Residue replacements in a nanobody directed at a GNAT acetyltransferase

The target was a GNAT family N-acetyltransferase from Bacillales: MQRAGGNKSGRAVGYVIIAGLTNPHGSIELMRITISAKGKGYGRRVLRQVKRWAFEEQQAHRLWLDVKEENERALNLYLSEGFVIEGKLRECLKTGERYESLLVLSMLSSEYRD

The starting binder was a nanobody of 126 residues: QVQLQESGGGLVQAGGSLRLSCAASGNTSNVYSYGWYRQAPGKERELVASIVSDGSPLYADSVKGRFTISRDNAKNTVYLQMNSLKPEDTAVYYCAAIEVIGGSPYPSQREVKEYWGQGTQVTVSS

Modelled complex:
Amino acid sequence: MQRAGGNKSGRAVGYVIIAGLTNPHGSIELMRITISAKGKGYGRRVLRQVKRWAFEEQQAHRLWLDVKEENERALNLYLSEGFVIEGKLRECLKTGERYESLLVLSMLSSEYRD
Amino acid sequence: QVQLQESGGGLVQAGGSLRLSCAASGNTSNVYSYGWYRQAPGKERELVASIVSDGSPLYADSVKGRFTISRDNAKNTVYLQMNSLKPEDTAVYYCAAIEVIGGSPYPSQREVKEYWGQGTQVTVSS
Repeated sequence: MQRAGGNKSGRAVGYVIIAGLTNPHGSIELMRITISAKGKGYGRRVLRQVKRWAFEEQQAHRLWLDVKEENERALNLYLSEGFVIEGKLRECLKTGERYESLLVLSMLSSEYRD
Repeated sequence: QVQLQESGGGLVQAGGSLRLSCAASGNTSNVYSYGWYRQAPGKERELVASIVSDGSPLYADSVKGRFTISRDNAKNTVYLQMNSLKPEDTAVYYCAAIEVIGGSPYPSQREVKEYWGQGTQVTVSS
């Protein structure tokens, strides 16, 4: 989602989109975290704020997301922050001539630590 | 299309208060969330507070307890009440709106469109 006006313009964006807040099963969905071009460490900081908000303030049971299997940077961030891979949606996306898979990751309230 | 206009910035003494307003106009029926972001000189733009229609607000740790985001649906306006201001809060504050335009069953694949205001300067003097 990084098509700001002007290439290399400093659109330093760290926005978050969360869904499922009225989910009766206590599952909160992290739909987007956008990291600025110079946001090294910013994404991790925002993700920690989201985890704290979800488990401490919203009393969620589960925080979950999906990510393209080949998106190694995001995947490594989520894994290093304690998310667990629940499964793989095999070849669920067609992109041009190829198919791509999504990984589903989650964290349970019992696994959350400050 | 959504247009955002911030107002309410200015110069204020440390410990003081300001209220920022973000007037939204255009077709706002599909706006999923509003947020306030800030960018200090030499720093990256960062989230300050975010609000969705059916949830409690999300705040950055640095402003929690001091800032309050709220929405007036009748006026189509989002507010940021900033109390106990510190020199570190000095920045250009931007309003953002996120529209979700795709219906993909996969959260990461839902298409979004983001709209930004022009920004309003907040300067907190010691």

The site spanned several target strands and a neighbouring helix. The binder's CDR3 loop covered a mixed surface formed by target E29, M31, R32, W64 and D66 and reached a nonpolar patch at L89, C92, L93 and L102. CDR1 and the base of CDR3 lay along the target strand from Y15 to A19, while CDR2 faced target L21 and W53. Numbering is sequential along each chain and follows no antibody scheme.

All structures and outcomes were computed rather than measured, with binding predicted from a model's score for the interface. Each trial altered the parent sequence, the best design up to that point.

The first trial, P107A in CDR3, came out behind in the prediction. Proline had rested against target E29, M31 and W64. Alanine lost W64, and its backbone hydrogen bond moved from target R32 to D66. The proline ring probably supplied both contact surface and a useful loop shape.

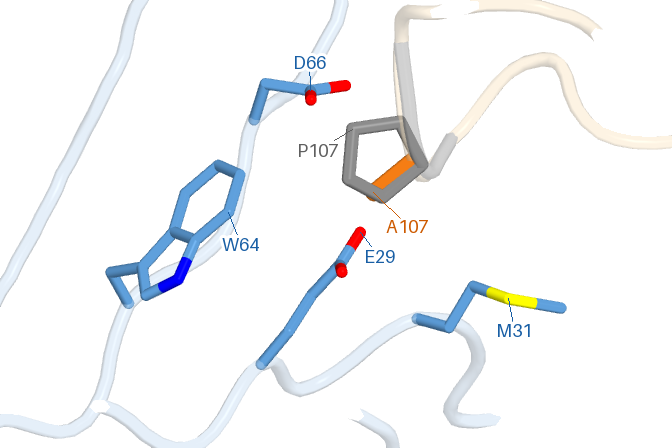
P107A beside target E29, M31, W64 and D66, with the old side chain gray, the new one orange and target residues blue. Here and below, any dashes link polar atoms that lie close in one sampled model; a bond that most other predictions lack is treated as absent in the text.

S56L in CDR2 was predicted to be helpful and entered the parent sequence. Serine's hydrogen bond to target Q58 gave way to leucine contacts with V50 and W53, a hydrophobic helix face that plausibly suited a nonpolar partner. The binder also shifted: its V52 and L58 gained target V16 and V46, respectively, while its Y32 let go of target I18.

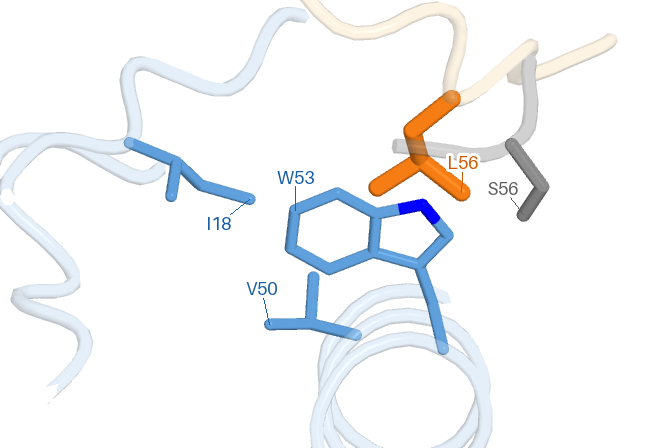
S56L with target I18, V50 and W53, the old binder superimposed on the new pose.

With P107H/S108D in CDR3, predicted affinity was much lower. The original pair had fitted against target E29, M31, W64 and D66, with S108 hydrogen-bonded to R32 and D66. The variant could not be placed reliably. Aspartate may have repelled D66, or histidine distorted the loop, but their effects were not separated.

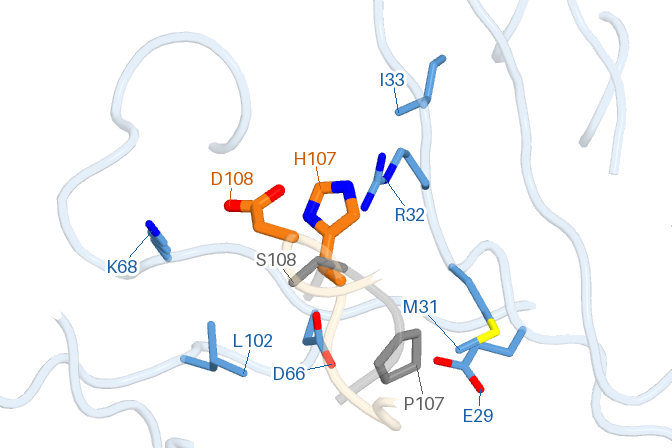
P107H/S108D with target E29, M31, R32, I33, D66, K68 and L102.

E114D, near the end of CDR3, was inferior by the score. Glutamate had touched target R11 and A12 and hydrogen-bonded to the A12 backbone, whereas the shorter aspartate met Y15. The pose changed too, separating binder V52 from target V16 and binder L56 from target V50, so the cost may have arisen partly at a distance.

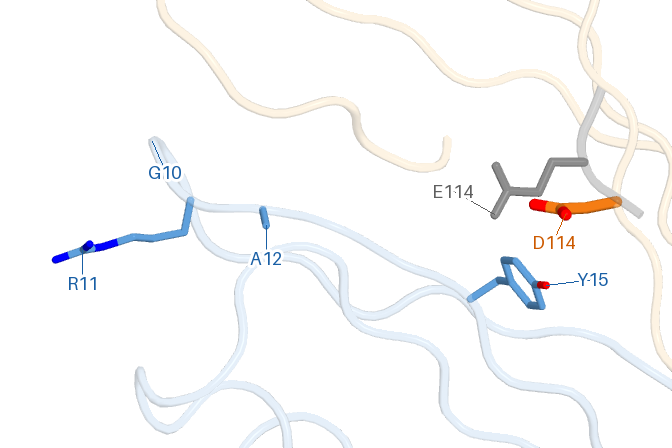
E114D with target G10, R11, A12 and Y15.

The predicted effect of D54G in CDR2 was positive, and it was carried forward. Aspartate had pressed against target L21, while glycine only grazed L21, W53 and Q58. Removing a charge from largely nonpolar surroundings, or freeing the backbone to turn, may have outweighed the lost contact.

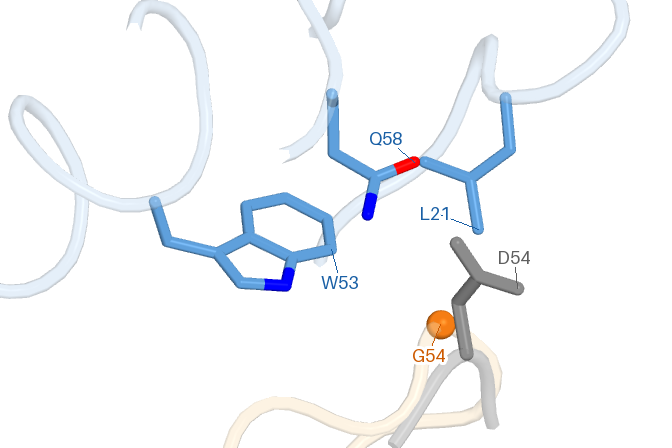
D54G with target L21, W53 and Q58.

P57K/E114D came out ahead in the prediction, and both replacements joined the parent sequence. In CDR2, lysine brushed target Q49 as lightly as proline had. In CDR3, glutamate's contact with target A12 became a faint aspartate contact with R11. These contacts did not explain the gain. E114D alone had fared badly in an earlier parent, but P57K was never tried alone, so neither could take the credit.

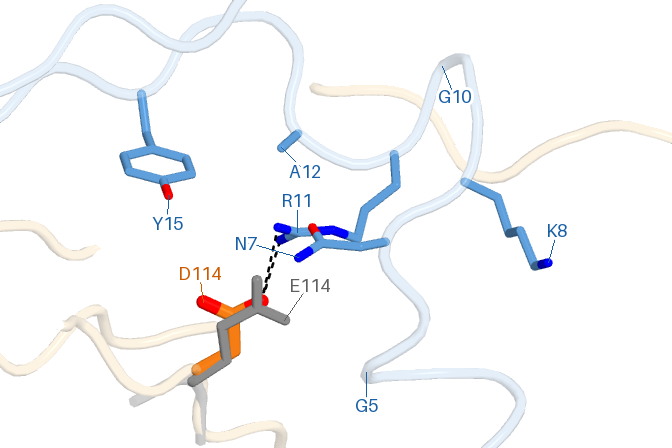
E114D, from P57K/E114D, with target G5, N7, K8, G10, R11, A12 and Y15.

S50R in CDR2 was predicted to be harmful. Serine had no persistent partner, and arginine reached target Y15. The added contact perhaps failed to repay the cost of fitting a long, charged side chain into the interface.

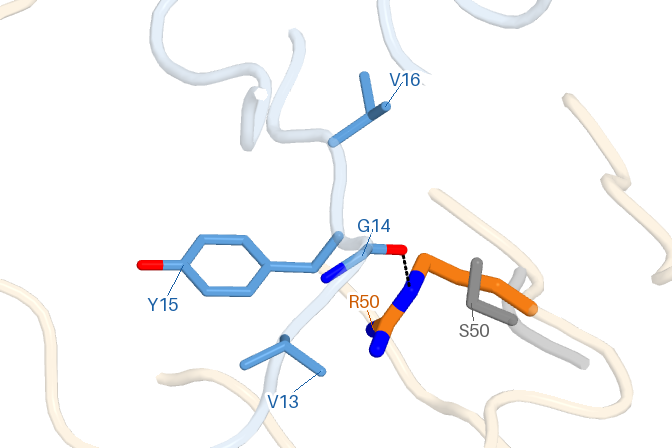
S50R with target V13, G14, Y15 and V16.

The reversion G54D lowered predicted affinity. Aspartate leaned on target L21 and W53, which glycine had only skimmed, and binder L56 lost target V50. This supported the inference that a carboxylate was poorly suited to this hydrophobic surface.

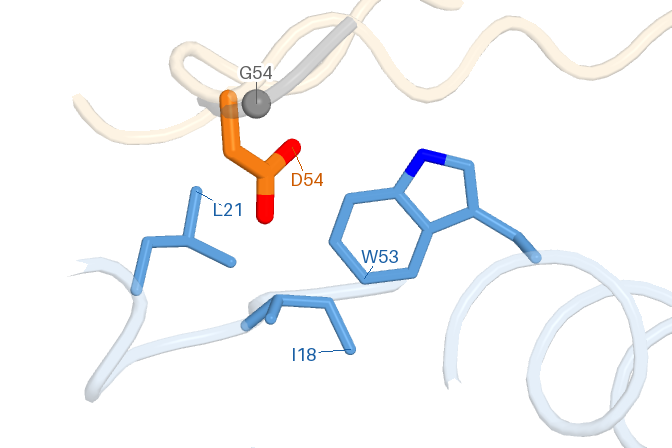
G54D with target I18, L21 and W53.

For R110Y in CDR3, the predicted effect was negative. Tyrosine preserved the contact with target M31 and the backbone hydrogen bond to R32, but could not replace arginine's salt bridge to E29. That charge pair probably mattered, although binder P107 also lost its backbone bond to R32, and binder Y32 its contact with target A19.

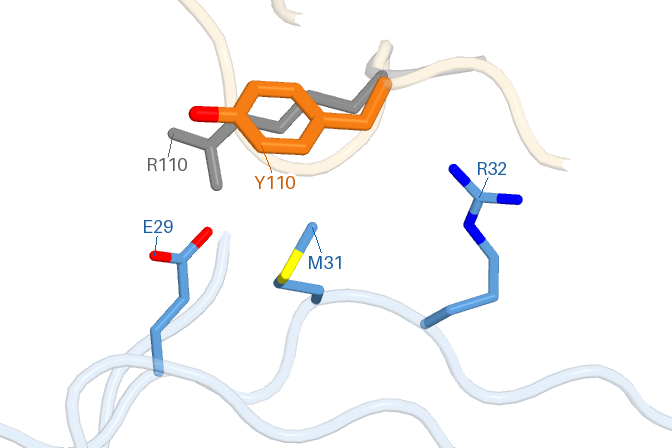
R110Y with target E29, M31 and R32.

L56Y/L58Y in CDR2 came out far behind in the prediction. Position 56 kept target W53, exchanged V50 for M1 and L21, and formed hydrogen bonds to W53 and Q58. Position 58 left target V16 and Q49 for R3, and the binder moved. The rings may have been too bulky for the space the leucines filled, though neither could be blamed individually.

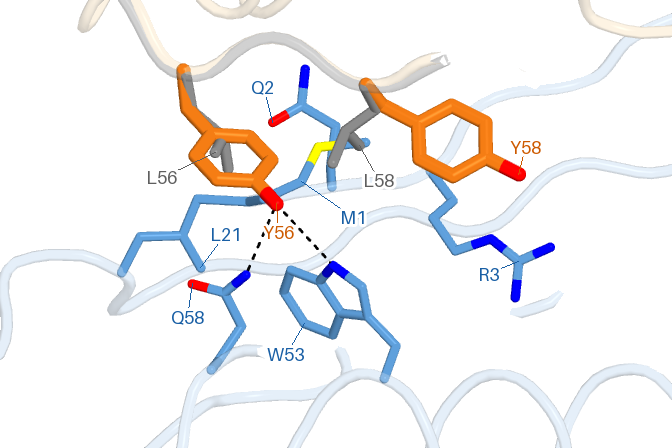
L56Y/L58Y with target M1, Q2, R3, L21, W53 and Q58, the old binder superimposed on the new pose.

V52I in CDR2 was predicted to be harmless but offered no advantage, so valine stayed. Isoleucine retained target I18 and lost V16, while the backbone of binder G54 gained a hydrogen bond to target W53. The changes may have cancelled out.

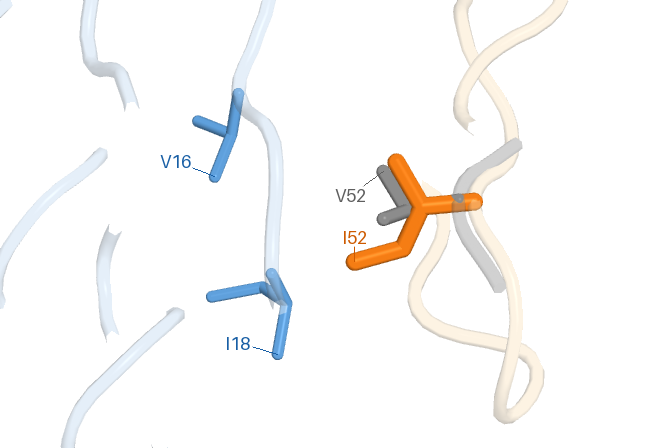
V52I with target V16 and I18.

D114S in CDR3 left predicted affinity about the same and was not adopted. A glancing contact with target R11 became one with R3, and the bond from binder G54 to target W53 appeared again. This parent seemed not to need a charge at position 114.

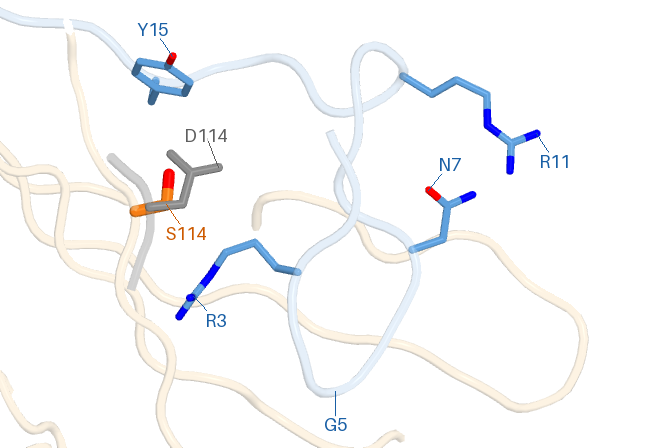
D114S with target R3, G5, N7, R11 and Y15.

By the score, Q109F in CDR3 was inferior. Glutamine had touched target L93, and phenylalanine added C92 and L102. Binder Y106, however, lost those same residues, suggesting that the new ring displaced a neighbour better fitted to the patch.

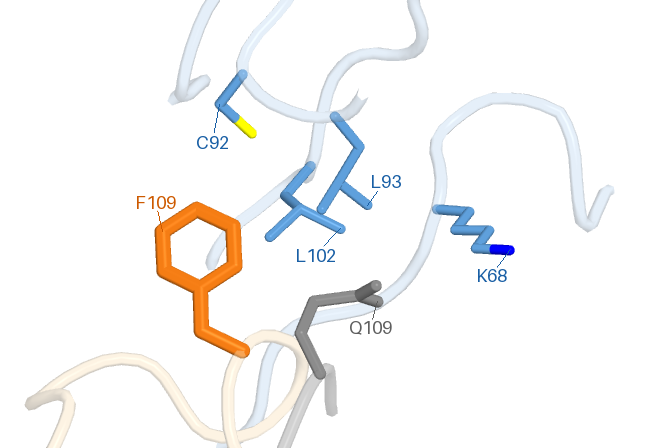
Q109F with target K68, C92, L93 and L102.

S53T in CDR2 came out about level in the prediction, and serine remained. Serine had lain at the fringe of target I18, L21 and W53. Threonine, with its extra methyl group, met L21 more firmly, to no evident benefit.

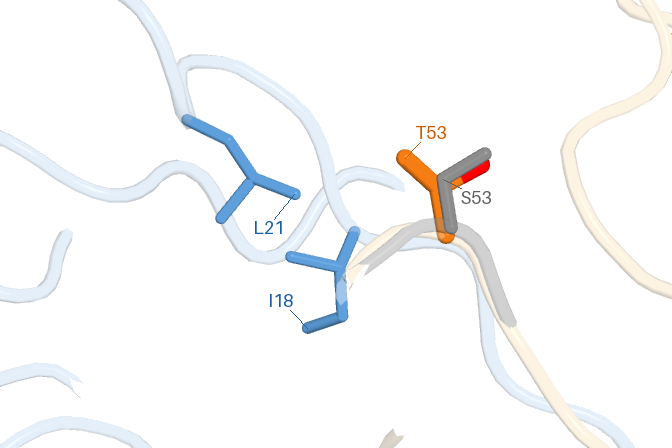
S53T with target I18 and L21.

The predicted effect of K57I in CDR2 was roughly neutral, and lysine was kept. Both side chains scarcely reached target Q49, though with isoleucine binder L56 lost target V50. A positive charge at position 57 thus appeared dispensable.

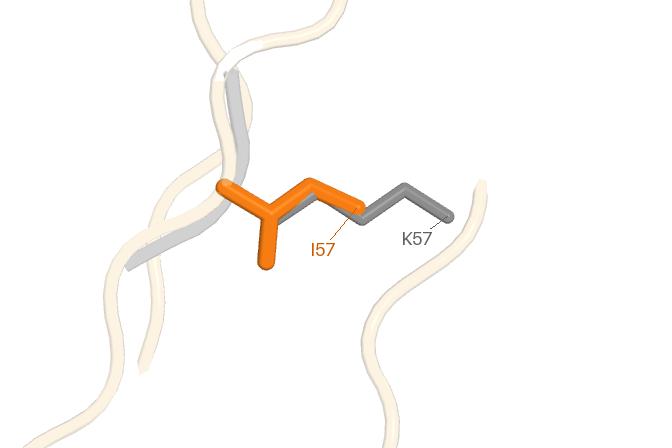
K57I, with no target residue near enough to be drawn.

Y32W/I98L, in CDR1 and CDR3, was predicted to be harmful. Tryptophan held target I17 but lost A19, and leucine held target Y15 but lost I17. Binder V112 picked up I17, while binder L56 lost target V50. The strand seemed sensitive to side-chain shape, although either replacement could have been responsible.

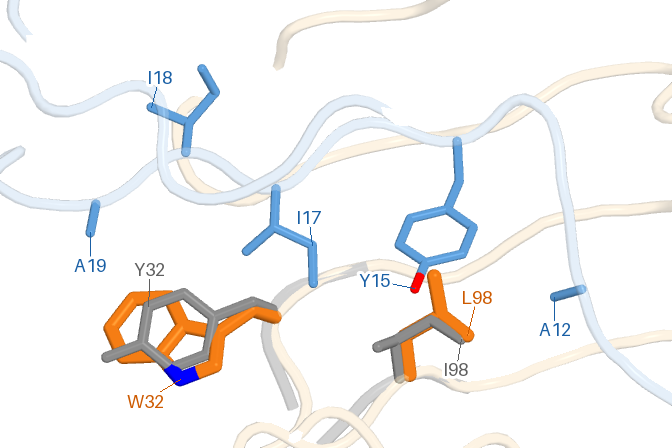
Y32W/I98L with target A12, Y15, I17, I18 and A19.

Q109L in CDR3 gave lower predicted affinity. Like phenylalanine, leucine spread from target L93 onto C92 and L102. Binder Y106 lost L93, and binder S108 lost its backbone bond to target R32. Both hydrophobic replacements therefore appeared to compete with Y106.

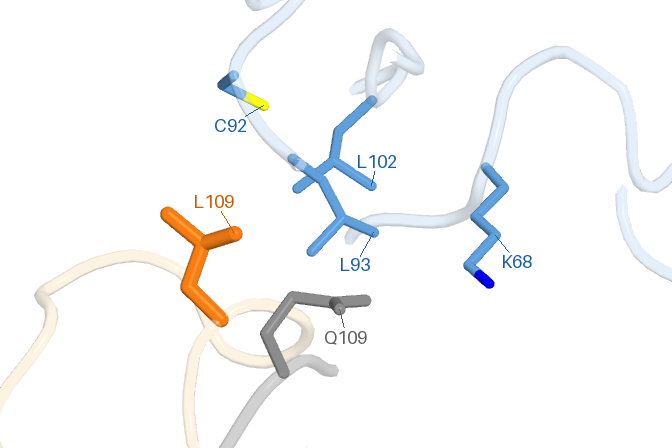
Q109L with target K68, C92, L93 and L102.

The best design carried D54G/S56L/P57K/E114D. It was far superior to the start by the score, and its interface was modelled with confidence.

Its sequence was: QVQLQESGGGLVQAGGSLRLSCAASGNTSNVYSYGWYRQAPGKERELVASIVSGGLKLYADSVKGRFTISRDNAKNTVYLQMNSLKPEDTAVYYCAAIEVIGGSPYPSQREVKDYWGQGTQVTVSS

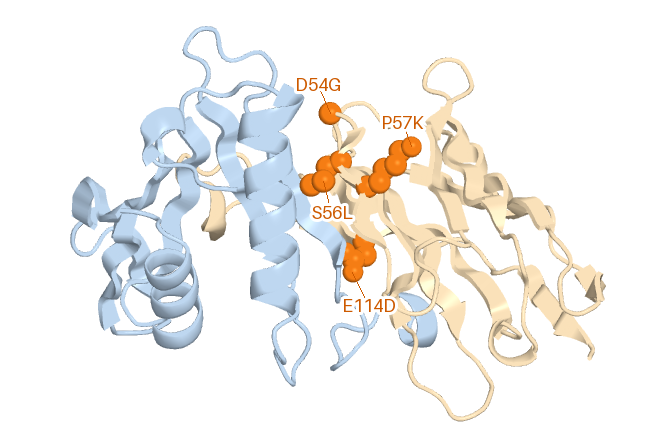
The final complex, with the target pale blue, the binder pale orange and side chains differing from the start as orange spheres.

On this target, the predictions favored a CDR3 with Y106 on the nonpolar patch, P107 against target W64, S108 hydrogen-bonded to target R32 and D66, and R110 paired with target E29. They also favored keeping binder Y32 and I98 along the strand around target I17. In CDR2 they preferred glycine at 54 and aliphatic side chains at 52, 56 and 58, notably leucine at 56 against target V50 and W53. Binder positions 53, 57 and 114 tolerated some variation in the final background.

The predictions argued against aspartate at binder position 54, arginine at 50, paired tyrosines at 56 and 58, disruption of the P107 and S108 pair, and large hydrophobic residues at 109. Added contacts were no assurance of higher predicted affinity, particularly when they came at a neighbour's expense.